Shaping a minibinder for toluene 4-monooxygenase protein B

The target is toluene 4-monooxygenase protein B from Actinomycetes, possibly a single domain of it, and the binder has 88 residues. Every structure and outcome here is a computational prediction, not a measurement.

Target: MALLPLSAVFEHDFVSLLVAVDDADTVEVVGQKIAHHVVGRRLPASDAPVGIRHNGQVLAREARIGEAGVGPLDHVEAFFDE

Starting design: SNKIKALKEKYRDLQPLLVEDDDGNEYYYVLVRDKDGKFYAYKISEDEAEELEEELGRPPLLVYPEVLKEEDGYLDDEPLEKVVFRFN

Predicted complex (target, then binder):
């Protein structure tokens, strides 16, 4: 388990956030952690899964975020995968 | 500032952070990384955050207060507020 701080923005939001995750978290869990900070504040709730885009690529949901090549303070974009 | 200079000499990845509490008060920190890869956030002034943004091109990232846990620290015999990240 290693701390992985990320620069995150949720699609359609305008605020970039610092979000601390575990480098062993799956992409799905990282998406949920980012959504936790914005849903019910600036964005409405949704039942859709949350995807992660890094360097223009949508990451596989089941991949471990650190093994997908996401490093400390990297920028990621979260989105509802509808 | 002398604090920012000292932090730059000791740490890397100086990323300004903005914390806004439920009452709308704003607090600034700088996220740093030590030689072992461990992250810390030190409390800084708004002016120091502006200095970092101008020098490094790094605007502050918003962080919610429950992520940070305060602990005291020292830099060149001056006390600094230091916080350690904690995961939710």
């Amino acid at each position: 388990m290693a701390l992985l701080p990320l620069s995150a923005v949720f699609e359609h939001d305008f605020v970039s956030l610092l979000v601390a995750v575990d480098d062993a978290d799956t992409v799905e869990v990282v998406g949920q952690k980012i959504a936790h900070h914005v849903v019910g504040r600036r964005l409405p709730a949704s039942d859709a899964p949350v995807g992660i885009r890094h360097n223009g690529q949508v990451l596989a949901r089941e991949a471990r975020i650190g093994e997908a090549g996401v490093g400390p303070l990297d920028h990621v974009e979260a989105f509802f995968d509808e | 500032s002398n604090k920012i200079k000292a932090l730059k000499e000791k740490y890397r990845d100086l990323q300004p952070l903005l914390v806004e509490d439920d009452d709308g008060n704003e607090y600034y920190y700088v996220l740093v990384r030590d030689k072992d890869g461990k992250f810390y956030a030190y409390k800084i002034s708004e002016d120091e955050a502006e200095e970092l943004e101008e020098e490094l091109g790094r605007p502050p990232l918003l962080v919610y207060p429950e992520v940070l846990k305060e602990e005291d620290g020292y830099l060149d015999d001056e006390p600094l507020e230091k916080v350690v990240f904690r995961f939710n």

The binder's fourth strand pairs with the target's backbone at S16 and L18, with binder L61, L62 and V63 lying against that stretch. Binder L31 and F39 meet target L73, F87 reaches target L3 and A20, and Y64 sits by target H37 and R41. Each mutant is compared with the parent, the best design so far. Substitutions are always in the binder, and target residues are marked as such.

Problem: L62 hydrogen bonds through its backbone to target S16 and L18 and touches target V15 and L17, while P79 has no steady contact. What do L62M and P79G do?

Solution: The modelled interface improves, and this mutant becomes the parent. M62 keeps leucine's contacts. Elsewhere, E66 gains a hydrogen bond to target H37 and a salt bridge to target R41, while F85 loses contact. The new polar pairing may explain the gain, though neither substitution is isolated.

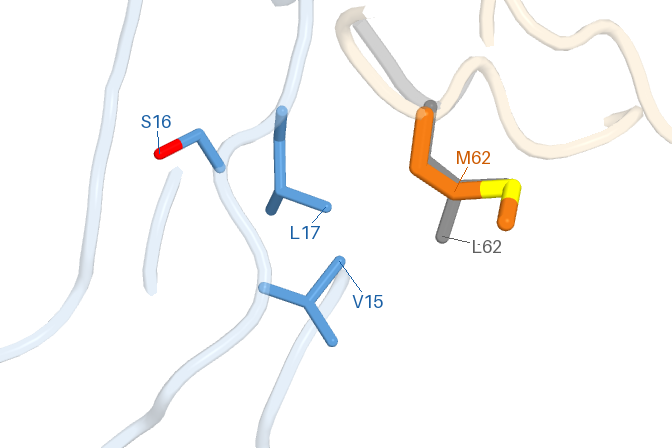
L62M near target V15, S16 and L17, with the old side chain gray, the new one orange and target residues blue. In every panel, a dashed line is a polar contact in that particular model; the text follows the consensus of the predictions, so the two can differ.

Problem: Y64 now touches target L17 and R41 and hydrogen bonds to target R42, and E66 bridges target H37 and R41. How do Y64F and E66Y fare?

Solution: The mutant ranks far worse. F64 touches only target H37, and Y66 finds no steady partner. Removing both hydroxyl and carboxylate probably leaves this basic patch without polar partners.

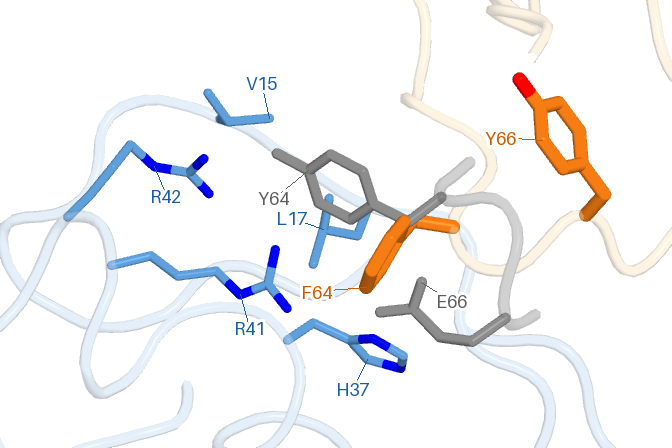
Y64F and E66Y near target H37, R41 and R42.

Problem: L61 lies against target S7, S16, L17 and L18, and L68 grazes target L18. What follows from L61S and L68I?

Solution: This pair ranks lower. S61 hydrogen bonds to both target serines and I68 meets target L18, but the E66 salt bridge disappears. The new bonds may not repay the loss of leucine's nonpolar bulk.

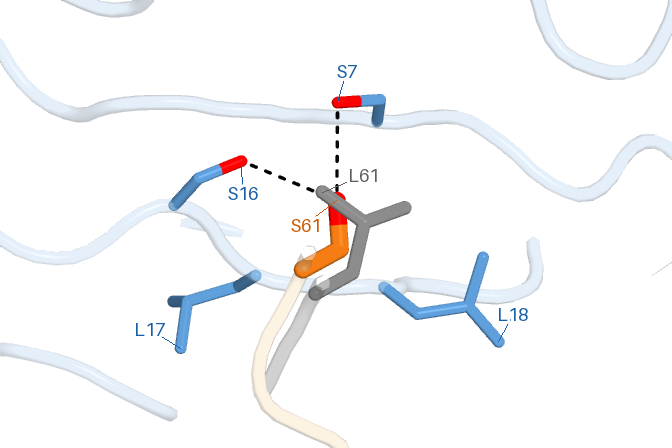
L61S near target S7, S16, L17 and L18.

Problem: F39 rests on target P5 and L73, and Y64 bonds to target R42. What about F39M with Y64E?

Solution: The modelled interaction gets much weaker. M39 keeps only target P5. E64 forms a salt bridge with target R41, but E66 loses its own, so the extra acid seems to displace an interaction instead of adding one.

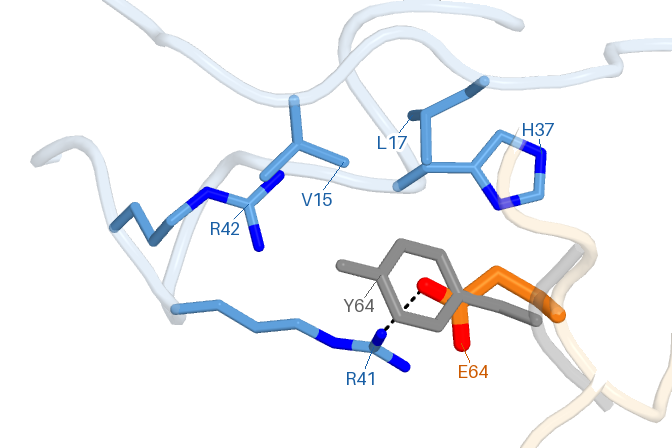
Y64E near target H37, R41 and R42.

Problem: Q15 brushes target L73, and V67 touches target H37. Where do Q15N and V67D lead?

Solution: They come out behind in the prediction. N15 remains marginal. D67 hydrogen bonds to target H37, but E66 loses its polar links and Y64 its bond to target R42, possibly a poor exchange.

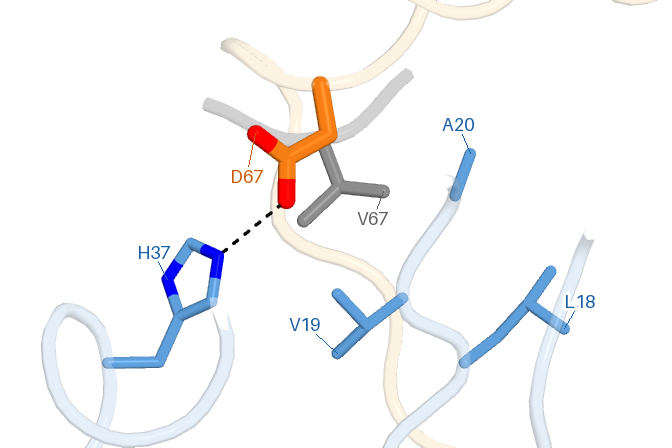
V67D near target L18, A20 and H37.

Problem: L31 sits against target L73, and L68 is just within reach of target L18. What happens with L31Q and L68F?

Solution: The modelled interface deteriorates sharply. Q31 still reaches target L73, while F68 has no steady contact. A polar amide may suit that leucine poorly, although the contacts alone hardly explain so large a drop.

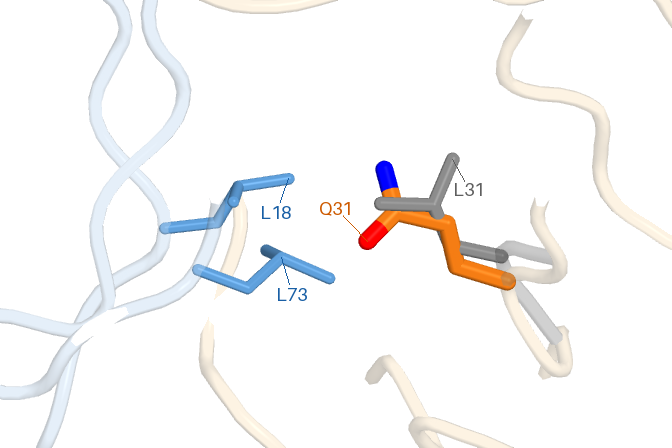
L31Q near target L18 and L73.

Problem: M62 pairs with the target strand and touches target V15 and L17, while V67 meets target H37. How do M62V and V67D compare?

Solution: The ranking is essentially unchanged, so the parent stays. V62 preserves the strand contacts, as expected for bonds made by the backbone. D67 gains a hydrogen bond to target H37 as E66 loses one, perhaps an even trade here.

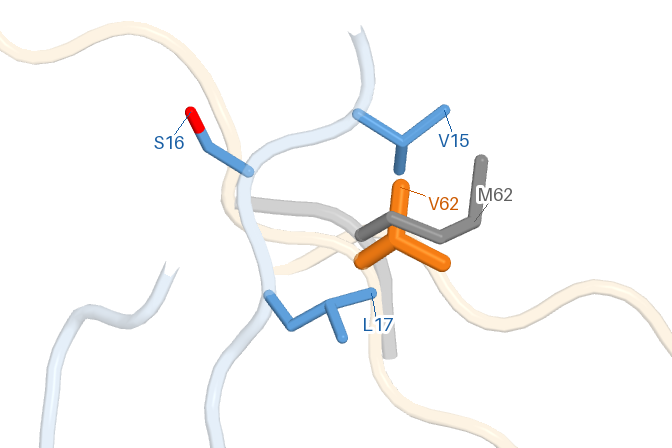
M62V near target V15, S16 and L17.

Problem: F39 covers target P5 and L73, and E66 pairs with target H37 and R41. What comes of F39I and E66R?

Solution: The mutant ranks much lower. The prediction cannot place it reliably, so there are no new contacts to read. Arginine facing target R41 would plausibly be repelled, and losing the aromatic ring may add to the cost.

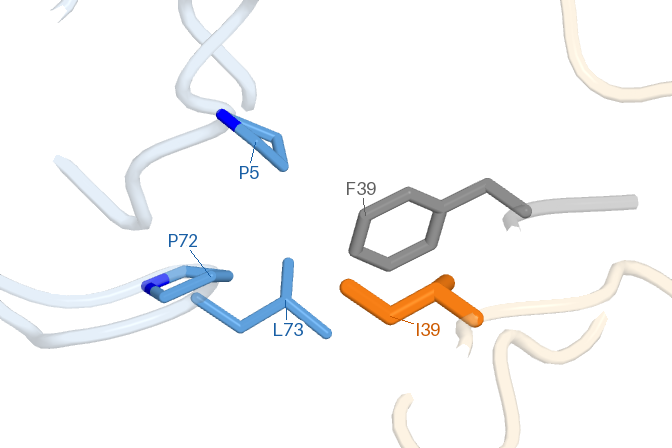
F39I near target P5, P72 and L73.

Problem: R33 touches target P72, and L61 spans target S7 and S16 through L18. What do R33Q and L61E bring?

Solution: This mutant falls far behind in the prediction, with no trustworthy binding geometry. Burying a charge beside the target's leucines is a likely cost, though R33Q may contribute.

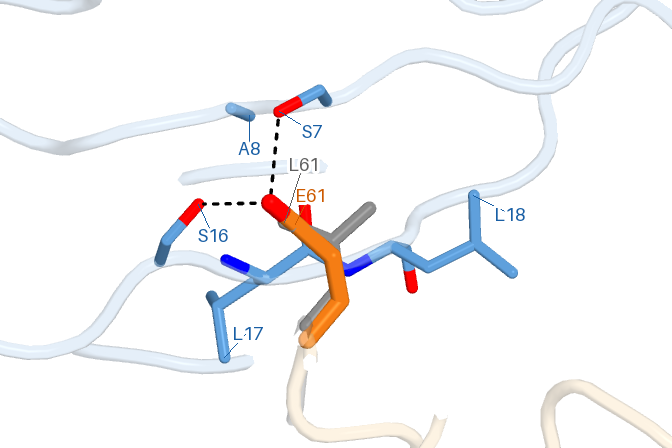
L61E near target S7, S16, L17 and L18.

Problem: Binder L17 and L61 both contact target L18, with L61 also reaching target S7, S16 and L17. How do L17Y and L61A perform?

Solution: The modelled interaction weakens greatly. Y17 has no steady contact, A61 loses target S7, and E66 and V67 leave target H37. Although R58 gains a hydrogen bond to target S7, thinner nonpolar packing probably outweighs it.

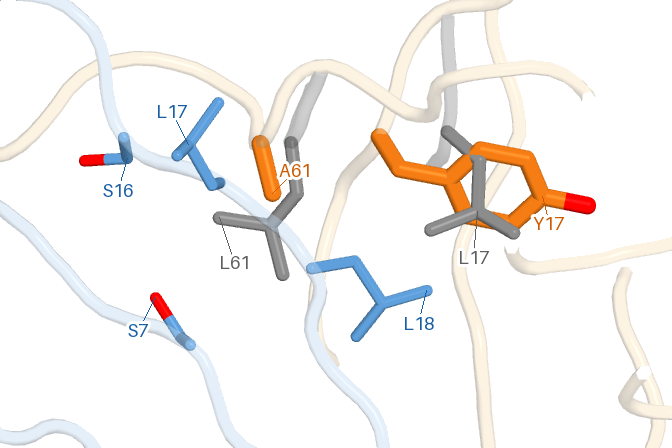
L61A and L17Y near target S7, S16, L17 and L18.

Problem: P60 skims target S16, and F87 lies against target L3 and A20. What is the effect of P60S and F87Y?

Solution: The result ranks worse. S60 stays peripheral, and Y87 adds target P5. The contacts don't explain the decline, but a looser loop or a hydroxyl in nonpolar surroundings could.

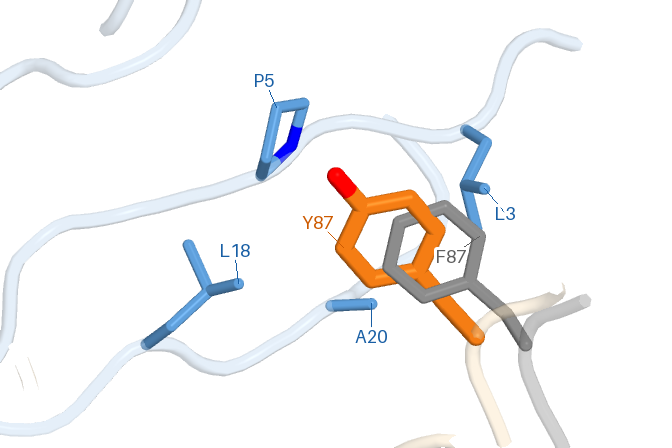
F87Y near target L3, P5 and A20.

Problem: M62 contacts target V15 and L17, and V67 leans on target H37. What about M62Y and V67L?

Solution: The modelled interface deteriorates. Y62 retains the strand contacts, but L67 merely brushes target L18, and E66 leaves target H37. Y64 gains hydrogen bonds to target H37 and R41, apparently too little to offset the rearrangement.

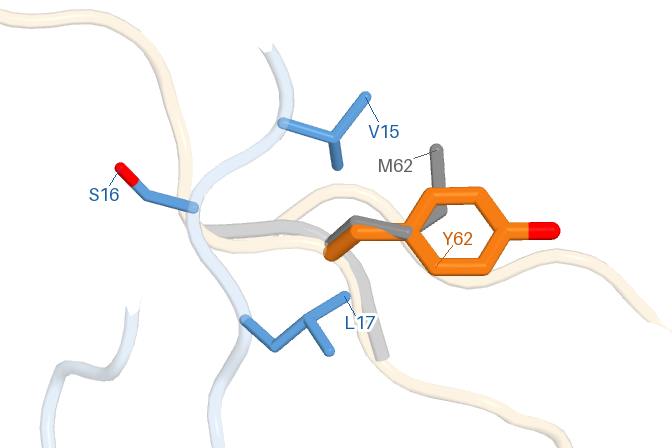
M62Y near target V15, S16 and L17.

Problem: L61 reaches target S7, S16, L17 and L18, and V67 adjoins target H37. How do L61I and V67D rank?

Solution: They rank lower. D67 again bonds to target H37, but I61 misses both target serines, and M62 loses its backbone bond to target S16. Isoleucine branches closer to the backbone, suggesting that shape matters here as well as hydrophobicity.

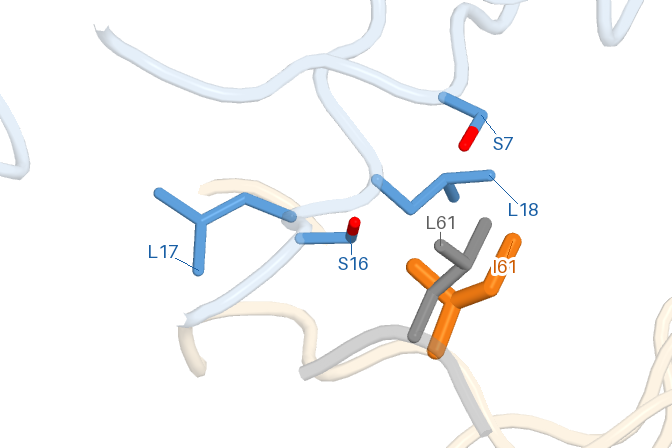
L61I near target S7, S16, L17 and L18.

Problem: R33 meets target P72, and E66 engages target H37 and R41. What follows from R33M and E66K?

Solution: The modelled interaction becomes far weaker. Neither new residue holds a steady contact, and Y64 loses its bond to target R42. Lysine, like the other replacements at 66, cannot supply the negative charge this patch seems to favor.

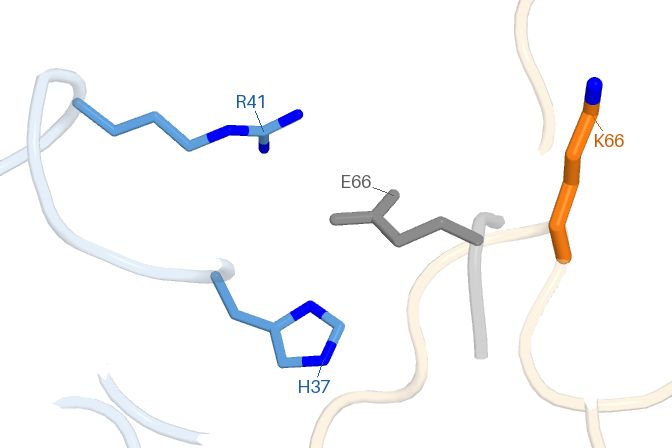
E66K near target H37 and R41.

Problem: Binder L17 touches target L18, and V67 touches target H37. What do L17I and V67T do?

Solution: The mutant ranks about level, and the parent is retained. I17 loses steady contact, T67 only skims target L18, A20 and H37, and Y64 picks up target H37. These side positions appear to tolerate replacements of similar size.

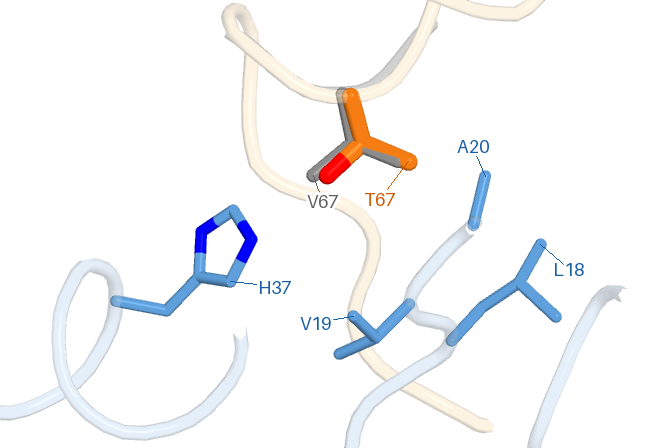
V67T near target L18, A20 and H37.

Problem: Q15 hardly reaches target L73, while M62 lies on target V15 and L17. What happens with Q15W and M62F?

Solution: The modelled interaction gets stronger, and both substitutions carry forward. W15 settles against target L73. F62 keeps the backbone bonds and target L17 but gives up target V15. Tryptophan's broad face covering a leucine is a plausible reason, though the two effects cannot be separated.

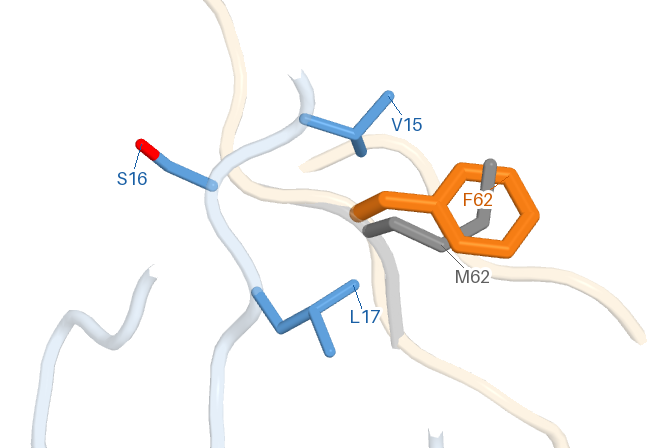
M62F near target V15, S16 and L17.

Problem: F62 pairs with the target strand and touches target L17, and L68 grazes target L18. Where do F62W and L68F lead?

Solution: This mutant comes out behind in the prediction. W62 keeps the backbone bonds but exchanges target L17 for V15, and F68 again has no steady partner. The larger rings may simply fit less well.

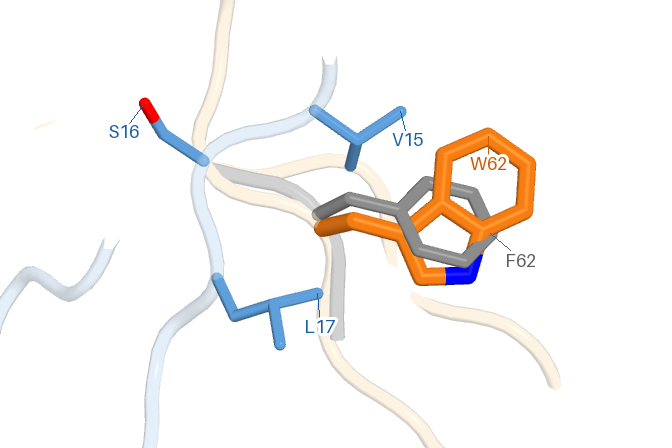
F62W near target V15, S16 and L17.

Problem: R12 has no steady target contact, and L68 only brushes target L18. How do R12E and L68R fare?

Solution: The mutant ranks higher and becomes the parent. Neither new residue holds a steady contact, although F85 regains target L18. The contacts leave the gain largely unexplained; replacing a little-used leucine with a charged residue may help indirectly.

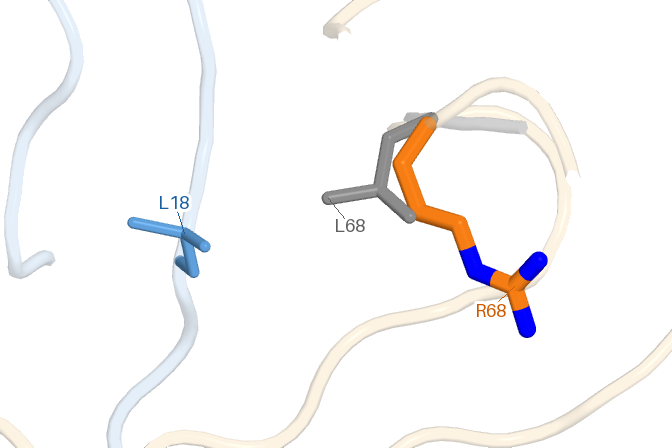
L68R near target L18.

Problem: L61 sits against target S7 and S16 through L18, and E66 links target H37 and R41. What comes of L61F and E66Q?

Solution: The design ranks far worse, and its placement becomes too uncertain to interpret. Phenylalanine may crowd the strand, while neutral glutamine cannot form a salt bridge.

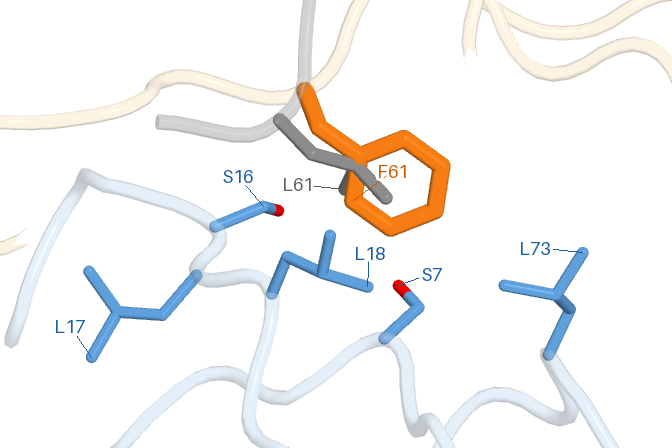
L61F near target S7, S16, L17 and L18.

The best design overall carries R12E, Q15W, L62F, L68R and P79G relative to the start. It ranks far better than the starting design, and its interface is predicted with confidence.

Final design: SNKIKALKEKYEDLWPLLVEDDDGNEYYYVLVRDKDGKFYAYKISEDEAEELEEELGRPPLFVYPEVRKEEDGYLDDEGLEKVVFRFN

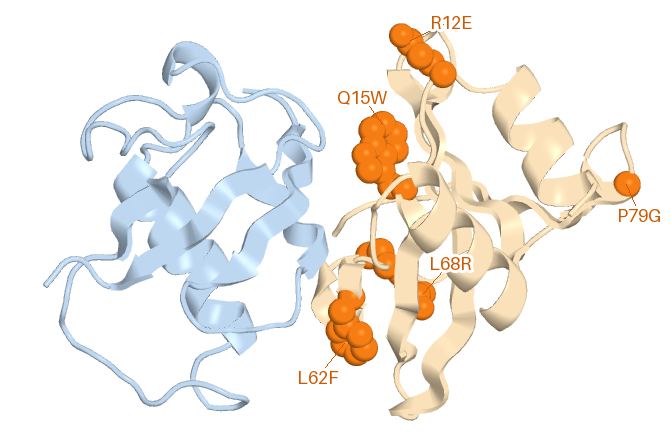
The final complex, with the target pale blue, the binder pale orange and side chains that differ from the start as orange spheres.

The predictions favor a binder strand paired with target S16 and L18 through the backbone of position 62. Phenylalanine serves there in the best design, and methionine and valine appear acceptable, while mutants bearing tyrosine or tryptophan rank lower. Next door, leucine is favored at 61: every mutant making it smaller, polar, differently branched or aromatic falls behind, though always with a second substitution.

Around that strand, the predictions favor nonpolar cover: W15, L31 and F39 on target L73, binder L17, V63 and F85 on target L18, and F87 by target L3, P5 and A20. At the basic patch of target H37, R41 and R42, they favor tyrosine at 64 and glutamate at 66. They argue against neutral or positive residues at 66, polar ones at 31 and phenylalanine at 68, and show no benefit from adding acids at 64 or 67, where new bonds tend to displace existing ones.